# Mutating a minibinder against a CGNR zinc finger protein

The target was a zinc finger CGNR domain-containing protein from Pseudonocardiaceae.

Target sequence: MTTGLVRTLGGVNTDASLVVEFLNTVNVERGTDLLDELESWQRWARDHRLRADTPATARETRDALRAAIGDPRLPRLGLRAPAEIVLGAEGPLLVSETVCEAVLAASTRLTVLGEWIRLKICPADDCLWAFYDESRNRSRTWCSMRACGNREKARAWRARTADVST

Starting binder sequence: MKKLSKKELKEKLFKEKMSDLLDELKSDKLEIKRTKKKIKKVKNSPKKDPKRLKKLKKQLKSLYKQEEDAKKEIVDAIKDYKN

Backbone model:
């Protein structure tokens, strides 16, 4: 397997999916924020097999990353977070036990691969959905959220069948 | 990993990519329709709001371009698969 460039055989990009799903814990169209409900946030983390950060820490991280990829409502204040590296059997690894650790590690890997630019915010002011632009020329501006009911169901279906993947 | 032949794996990946591309095209068509509806509402309102109308017309133009690019990506994916 080459250095993280191999996508799963099910077509799922795990790092991009995790980051996008985290950034979309707020839903501007519906006016909801999963981080406002502790039990829902904790369940989200468990469903991803990660330990939940406090909502305040998660919100700080989410908002910083959303601002970095173009959310016009949020100030670009940056983010500093410590990272822990452990030496694993296949080489050094970023510790990714909490949601924020995992999201920042995934974001860092995407950046190293030159794929961070594909993370975008839909510019419609009643939308602002985070998405990962998979187009060849990286030219998508508008998300596919209104068809995304189908797309989210399809991604969830592929995730449930990911026992086929690496 | 499932024990698929090389040909079966190639076909599965193509079908998944095609499904994603078709969903994106469908989304572009839906957003074009929704944007046209918003333009009609602004034109029919007493206020008119010319700044909002101009913004929505720019959005519609950008969405048509995105729809055309999505169609091109579908064609290119088919060509790549048959290559």
């Amino acid at each position: 397997m080459t250095t993280g460039l191999v996508r799963t055989l099910g077509g799922v990009n795990t790092d991009a999916s995790l980051v996008v799903e985290f950034l979309n814990t707020v839903n501007v169209e519906r006016g909801t924020d999963l981080l406002d409900e502790l039990e829902s946030w904790q369940r989200w983390a468990r469903d991803h097999r990660l330990r939940a950060d406090t909502p305040a820490t998660a919100r700080e991280t989410r908002d910083a990353l959303r601002a970095a990829i173009g959310d016009p409502r949020l100030p670009r204040l940056g983010l500093r977070a410590p990272a822990e590296i452990v030496l694993g059997a296949e080489g050094p690894l970023l510790v990714s036990e909490t949601v924020c650790e995992a999201v920042l590690a995934a974001s860092t890997r995407l950046t190293v691969l030159g794929e961070w630019i594909r993370l975008k915010i839909c510019p419609a002011d009643d939308c602002l959905w985070a998405f990962y632009d998979e187009s060849r020329n990286r030219s998508r501006t508008w998300c596919s959220m209104r068809a995304c009911g189908n797309r989210e169901k399809a991604r969830a279906w592929r995730a449930r069948t990911a026992d086929v993947s690496t | 990993m499932k024990k698929l032949s090389k040909k079966e794996l190639k076909e599965k990946l193509f079908k998944e990519k095609m499904s994603d591309l078709l969903d994106e095209l469908k989304s572009d068509k839906l957003e074009i329709k929704r944007t046209k509806k918003k333009i009609k509402k602004v034109k029919n309102s007493p206020k008119k709001d010319p700044k909002r109308l101009k913004k929505l017309k720019k959005q519609l133009k950008s969405l048509y371009k995105q729809e055309e690019d999505a169609k091109k990506e579908i064609v290119d994916a088919i060509k790549d698969y048959k290559n």

All structures and changes in binding described here were computed, and none was measured.

## The two helices and their target contacts

The first candidate carried binder mutations M1N, S27N, D28I and K47D. In helix 1, S27 had packed against target S144 and D28 had formed a salt bridge with target R140; loop residues M1 and K47 had no stable contacts. The set was predicted to be deleterious. No reliable pose emerged, so the cause was uncertain, though isoleucine could not have kept the salt bridge.

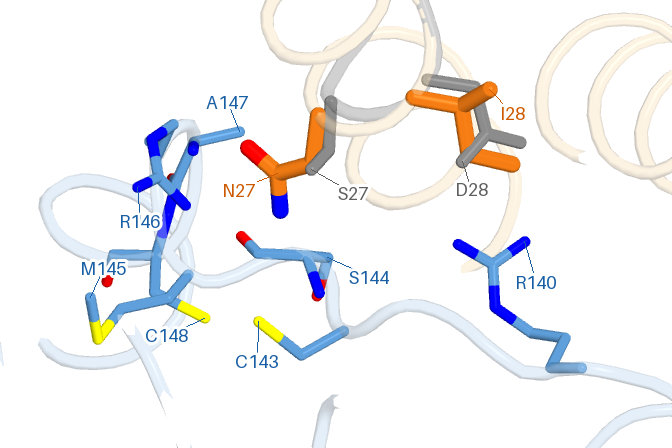
S27N and D28I near target R140 and S144, overlaid on the earlier pose, with old side chains gray, new ones orange and target residues blue. These views use one predicted model apiece and draw its polar contacts as dashes; a bond that most other predictions lack is treated as absent in the text.

D69N and E73D changed helix 2. D69 had grazed target N137 and S139, while E73 had packed on target S135 and hydrogen-bonded to the R136 backbone. Predicted affinity was higher, and both mutations were kept. The new residues made only marginal contact, so the interface offered no clear explanation.

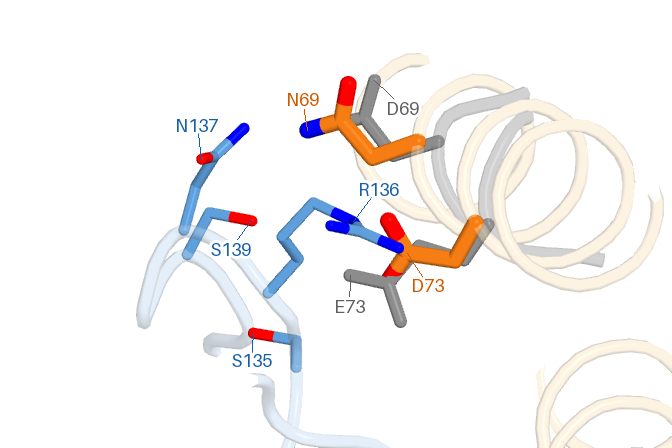
E73D and D69N beside target S135, R136, N137 and S139.

Next came D23H, E31H, D76E and A77D. D23 had brushed target A147 and R151, E31 had paired with target R146, D76 had paired with target R136, and A77 had just reached that arginine. The combination was predicted to be beneficial and became the best design so far. In a shifted pose, H31 packed on target W142 and M145 and hydrogen-bonded to the C143 backbone, while H23 made only light contact. E76 and D77 both formed salt bridges with R136, and binder S27 gained a backbone bond to M145. A closer fit along this target loop may have helped, though no mutation was isolated.

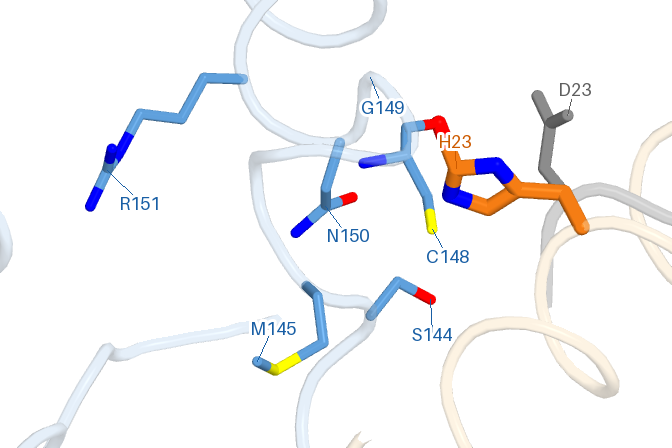
D23H near target S144, M145 and C148.

K38N and R52K altered the binder's salt bridges to target D126 and D125, respectively. The pair was predicted to be harmful. N38 scarcely reached D126, and K52 lost contact, although binder K55 picked up D125. This acidic patch probably favored positive side chains long enough to reach it.

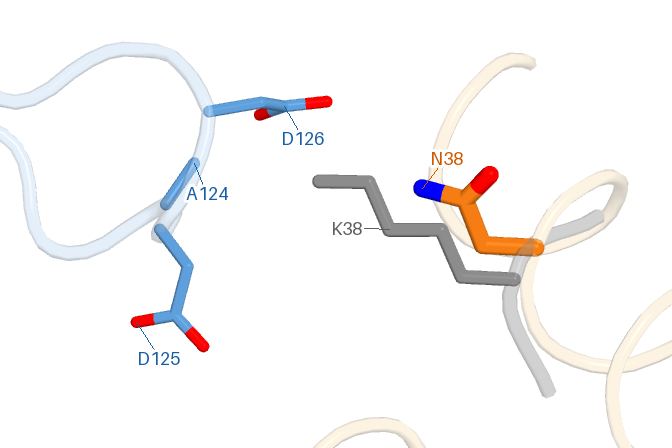
K38N beside target D125 and D126.

## Around target R140 and W142

E24N alone changed a helix 1 residue that had packed on target R140 and formed a salt bridge with it. Predicted affinity rose, and N24 was carried forward. The asparagine kept the packing without the salt bridge. With binder D28 already placed to pair with R140, another acid nearby may have cost more in repulsion and lost hydration than it returned.

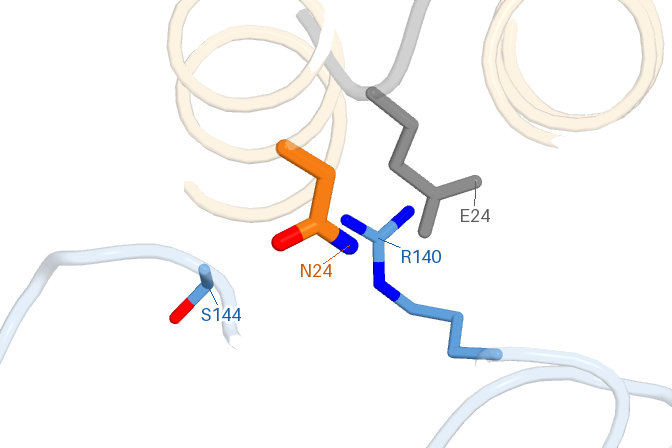
E24N next to target R140 and S144.

The next candidate combined S27T, S62A and L63Q. S27 had hydrogen-bonded to the target backbone at C143, S144 and M145; S62 had hydrogen-bonded to target W142, and L63 had packed against it. Predicted affinity was much lower. T27 bonded only to S144, A62 and Q63 merely packed on W142, and binder R52 lost its salt bridge. The missing serine hydrogen bonds were a plausible cause, as was the more polar neighbor for the tryptophan.

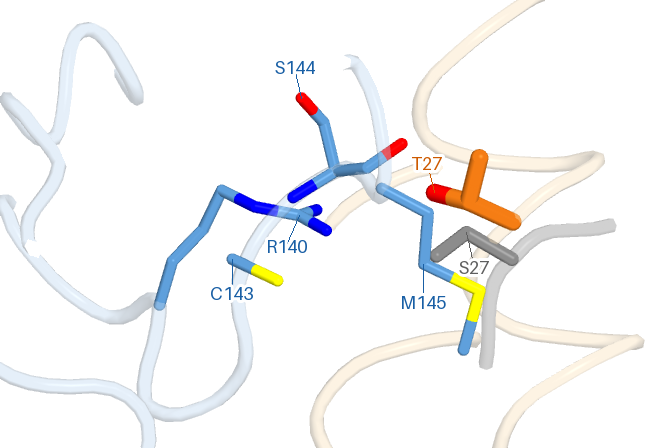
S27T against target C143, S144 and M145.

Q59M and D77I put hydrophobic side chains in helix 2, where Q59 had packed on target W142 and D77, in the current model, only skimmed target R136. Together they were predicted to be strongly deleterious. M59 added packing on target P123, but I77 made no lasting contact and binder D80 lost its salt bridge to R136. Weaker attraction to that arginine may have outweighed the extra packing.

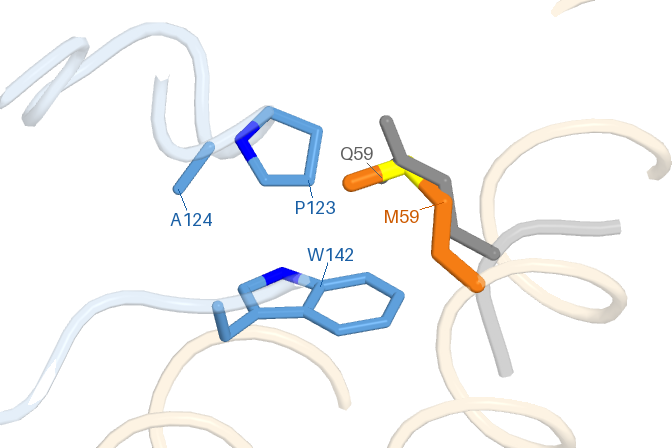
Q59M beside target P123 and W142.

D20N was tried with Q66F. D20 had paired with target R146, while Q66 had packed on target R140 and W142 and hydrogen-bonded to the T141 and W142 backbone. This candidate was predicted to be very harmful, and it could not be placed with confidence. Phenylalanine cannot make glutamine's side-chain hydrogen bonds, a likely problem, although the charge removed at position 20 could also have mattered.

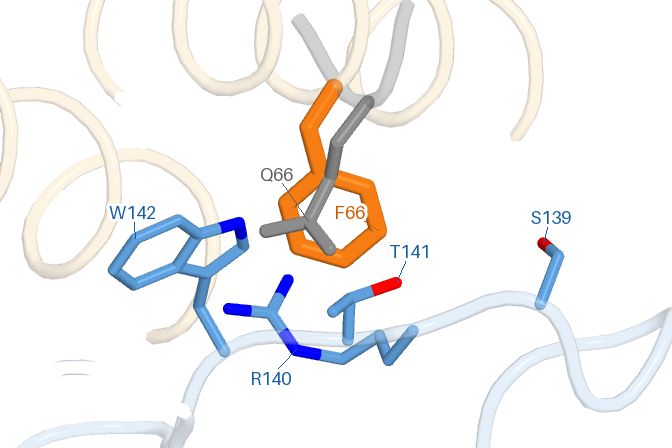
Q66F near target R140, T141 and W142.

## Helix 1 along the target's C143–R146 loop

H23D, N24E, H31E and D73E restored starting residues. H23 had bonded to the target S144 backbone and packed on R146; H31 had engaged target W142, C143 and M145; N24 and D73 had packed on target R140 and R136, respectively. Predicted affinity fell sharply. The pose moved, and although E24 and E31 regained salt bridges, both histidine backbone bonds disappeared and binder S27, L30 and position 31 left M145. The salt bridges apparently could not replace the close fit to this loop.

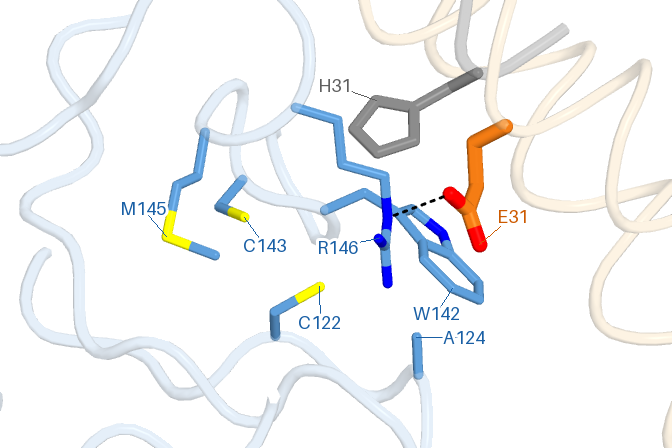
H31E among target W142, C143, M145 and R146.

H23T, S27W and R34M followed. H23 and S27 had both hydrogen-bonded to the target loop's backbone, and R34 had packed on target M145. The result was a far lower predicted affinity. T23 and W27 packed against the loop without those bonds, M34 made no stable contact, and binder L30 lost M145 as the pose shifted. Tryptophan was probably too bulky where serine had allowed a close approach.

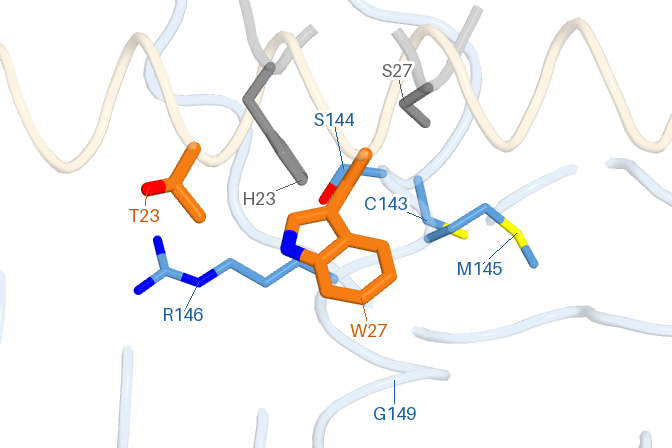
S27W and H23T beside target S144, M145 and R146.

Another candidate carried L4Y, D20S, L30F and H31F. L4 had no regular target contact, D20 had paired with target R146, L30 had packed on target M145, and H31 had combined packing with a bond to the target C143 backbone. These mutations were predicted to be highly deleterious. Y4, S20 and F30 made no stable contacts, while F31 packed on W142 and C143 without the hydrogen bond. Positions 30, 31 and 34 all lost M145, suggesting that the phenyl rings fitted poorly around it.

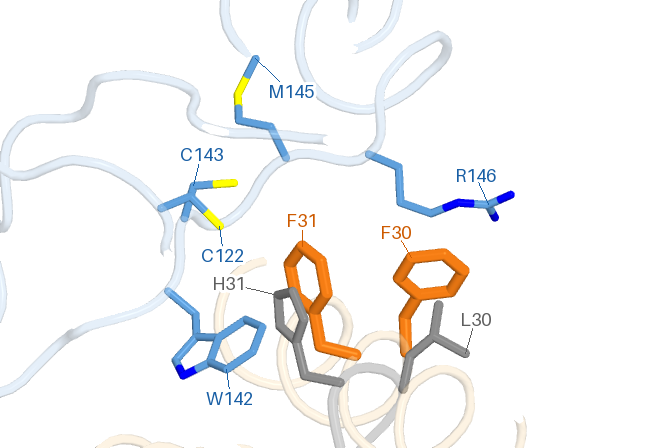
H31F and L30F near target W142, C143 and M145.

## The target backbone from T141 to M145

Q66E, made alone, charged the side chain that had packed on target R140 and W142 and bonded to the T141 and W142 backbone. Predicted affinity was lower. E66 kept those contacts and even added a salt bridge to R140, so no lost contact explained the result. Stripping water from a carboxylate in this snug site may have cost more than the salt bridge supplied.

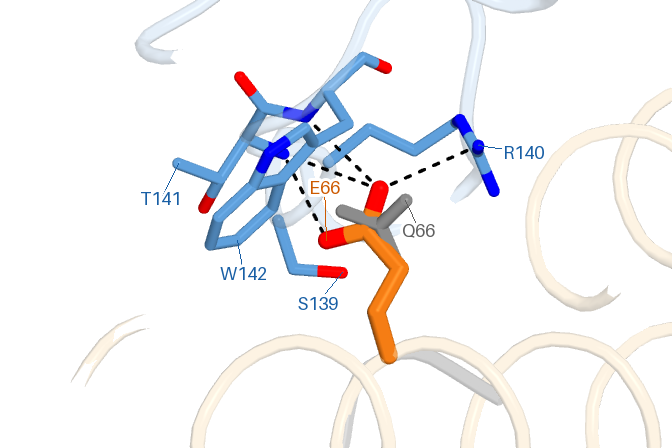
Q66E against target R140, T141 and W142.

H23S and S27L replaced the histidine that had touched target S144 and R146 and the serine that had bonded along target C143–M145. The pair was predicted to be severely harmful. S23 lost contact, L27 only packed on S144, and binder L30 came away from M145. Every replacement for S27 had been larger and had fared poorly, consistent with a tight polar site, though each came with other mutations.

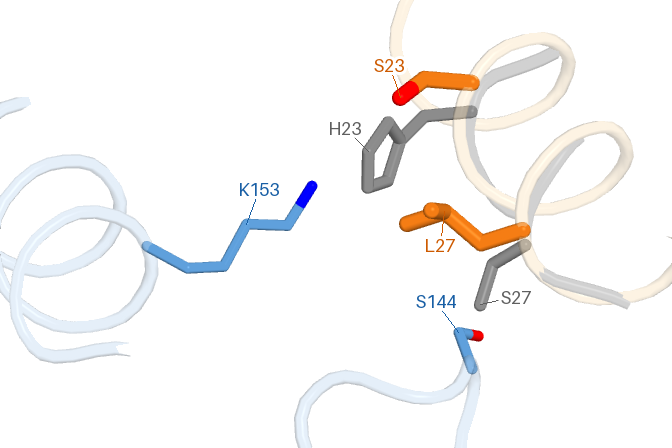
S27L and H23S near target S144 and K153, with the old binder overlaid on the new pose.

## The flanks of the interface, from target R136 to R146

K17R, Q59D and A70T came next. K17 had sat near the like charge of target R136, Q59 had packed on target W142, and A70 had lightly touched target R140. The set was predicted to be helpful and became the best design so far. R17, still near R136, hydrogen-bonded to the target E134 backbone; T70 bonded to R140; and D59 kept the W142 packing. Binder D73 also gained a bond to the R136 backbone. The added hydrogen bonds plausibly contributed, but the credit could not be divided.

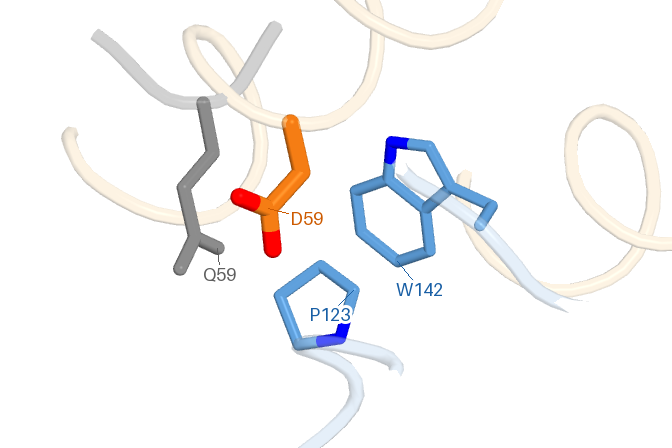
Q59D beside target P123 and W142.

S62Q, Q66K and E76L altered helix 2. S62 had bonded to target W142, Q66 to the target T141 and W142 backbone, and E76 had packed and hydrogen-bonded at target R136. Predicted affinity dropped greatly, and no trustworthy pose was found. A lysine beside target R140 could have been repelled, and a larger residue at position 62 might have crowded W142.

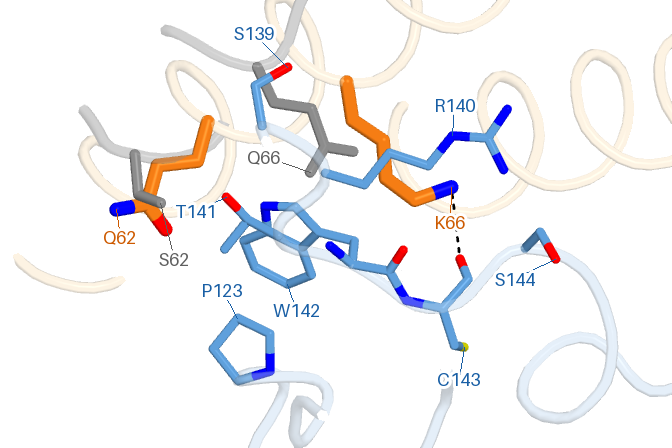
Q66K and S62Q near target R140, T141 and W142.

N24Y put an aromatic ring where asparagine had packed on target R140. It was predicted to be neutral, and N24 stayed. Y24 packed on both R140 and target S144. Since asparagine and tyrosine performed alike and asparagine had improved on glutamate, avoiding negative charge here seemed to matter more than size.

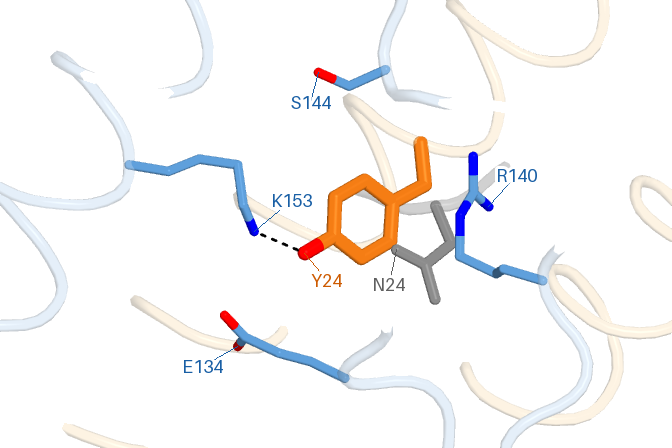
Y24, introduced by N24Y, beside target R140 and S144.

E16K, K38Q and D73W were combined. E16 had no stable contact, K38 had paired with target D126, and D73 had packed on target R136 and bonded to its backbone. Predicted affinity was far lower. In a shifted pose, K16 lay near positive target R146, Q38 kept only a hydrogen bond to D126, and W73 packed on R136 and N137 without the backbone bond. Binder E76 also lost R136. Poorer charge matching and the bulky tryptophan may both have contributed.

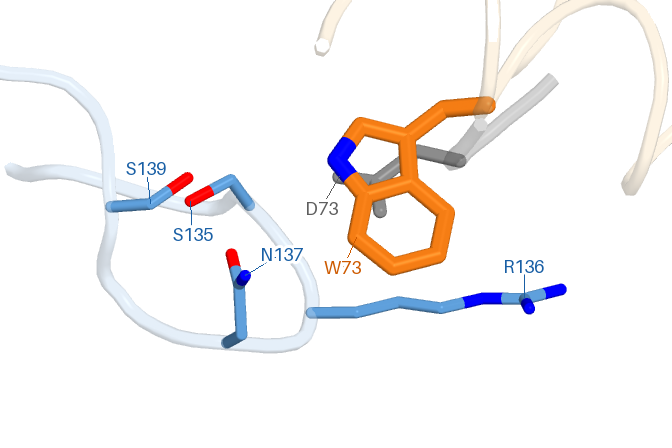
D73W near target R136 and N137.

R34D and D80Y changed residues that had packed on target M145 and paired with target R136, respectively. The candidate was predicted to be deleterious. D34 formed a salt bridge with target R146, but Y80 made no lasting contact, and binder D73 and E76 lost their hydrogen bonds at R136. The new salt bridge probably did not repay the losses at R136 and M145.

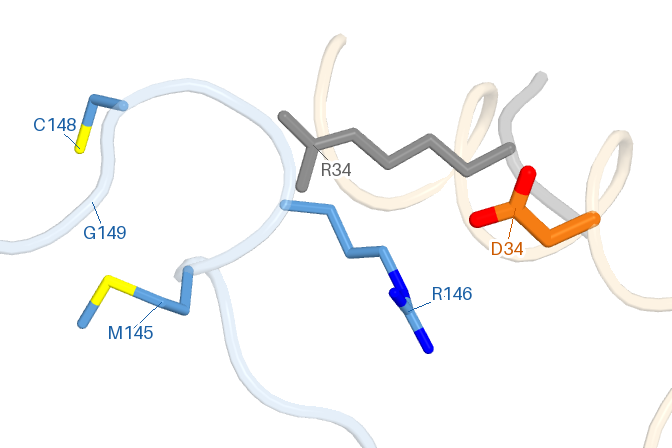
R34D beside target M145 and R146.

## The complex as a whole

The best design overall was the one completed by K17R, Q59D and A70T, which also carried D23H, N24 from E24N, E31H, D69N, E73D, D76E and A77D. Its predicted affinity was much higher than that of the starting binder, and its interface was modelled with confidence.

Final binder sequence: MKKLSKKELKEKLFKERMSDLLHNLKSDKLHIKRTKKKIKKVKNSPKKDPKRLKKLKKDLKSLYKQEENTKKDIVEDIKDYKN

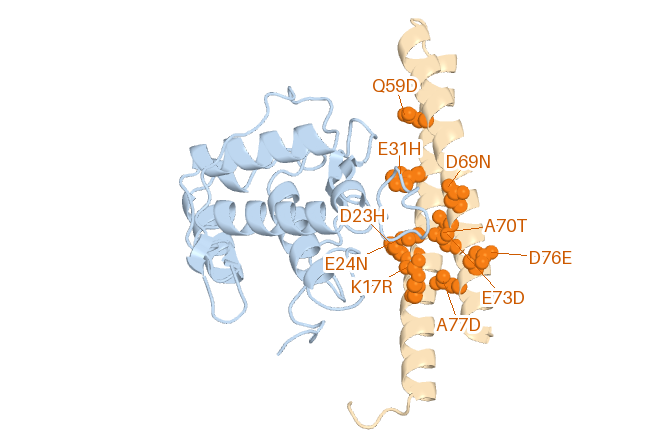
The final complex, with the target pale blue, the binder pale orange and side chains that differ from the start as orange spheres.

The predictions favored a close, polar fit to the target's R140–R146 stretch, although most evidence came from grouped mutations. In helix 1, that meant a small serine at binder position 27 and histidines at 23 and 31 bonding to the target backbone, with L30 and R34 packed on target M145. In helix 2, it meant a neutral glutamine at 66, with S62 and L63 against target W142.

Around this core, the favored binder offered D73, E76, D77 and D80 to target R136, and K38 and R52 to target D126 and D125. Target R140 was best met by D28, T70 and an uncharged residue at 24. The predictions argued against enlarging position 27, putting phenylalanine at 30 and 31, or replacing the acids near R136 with hydrophobic residues. They also disfavored glutamate at 24 or 66, even though each formed a salt bridge with R140.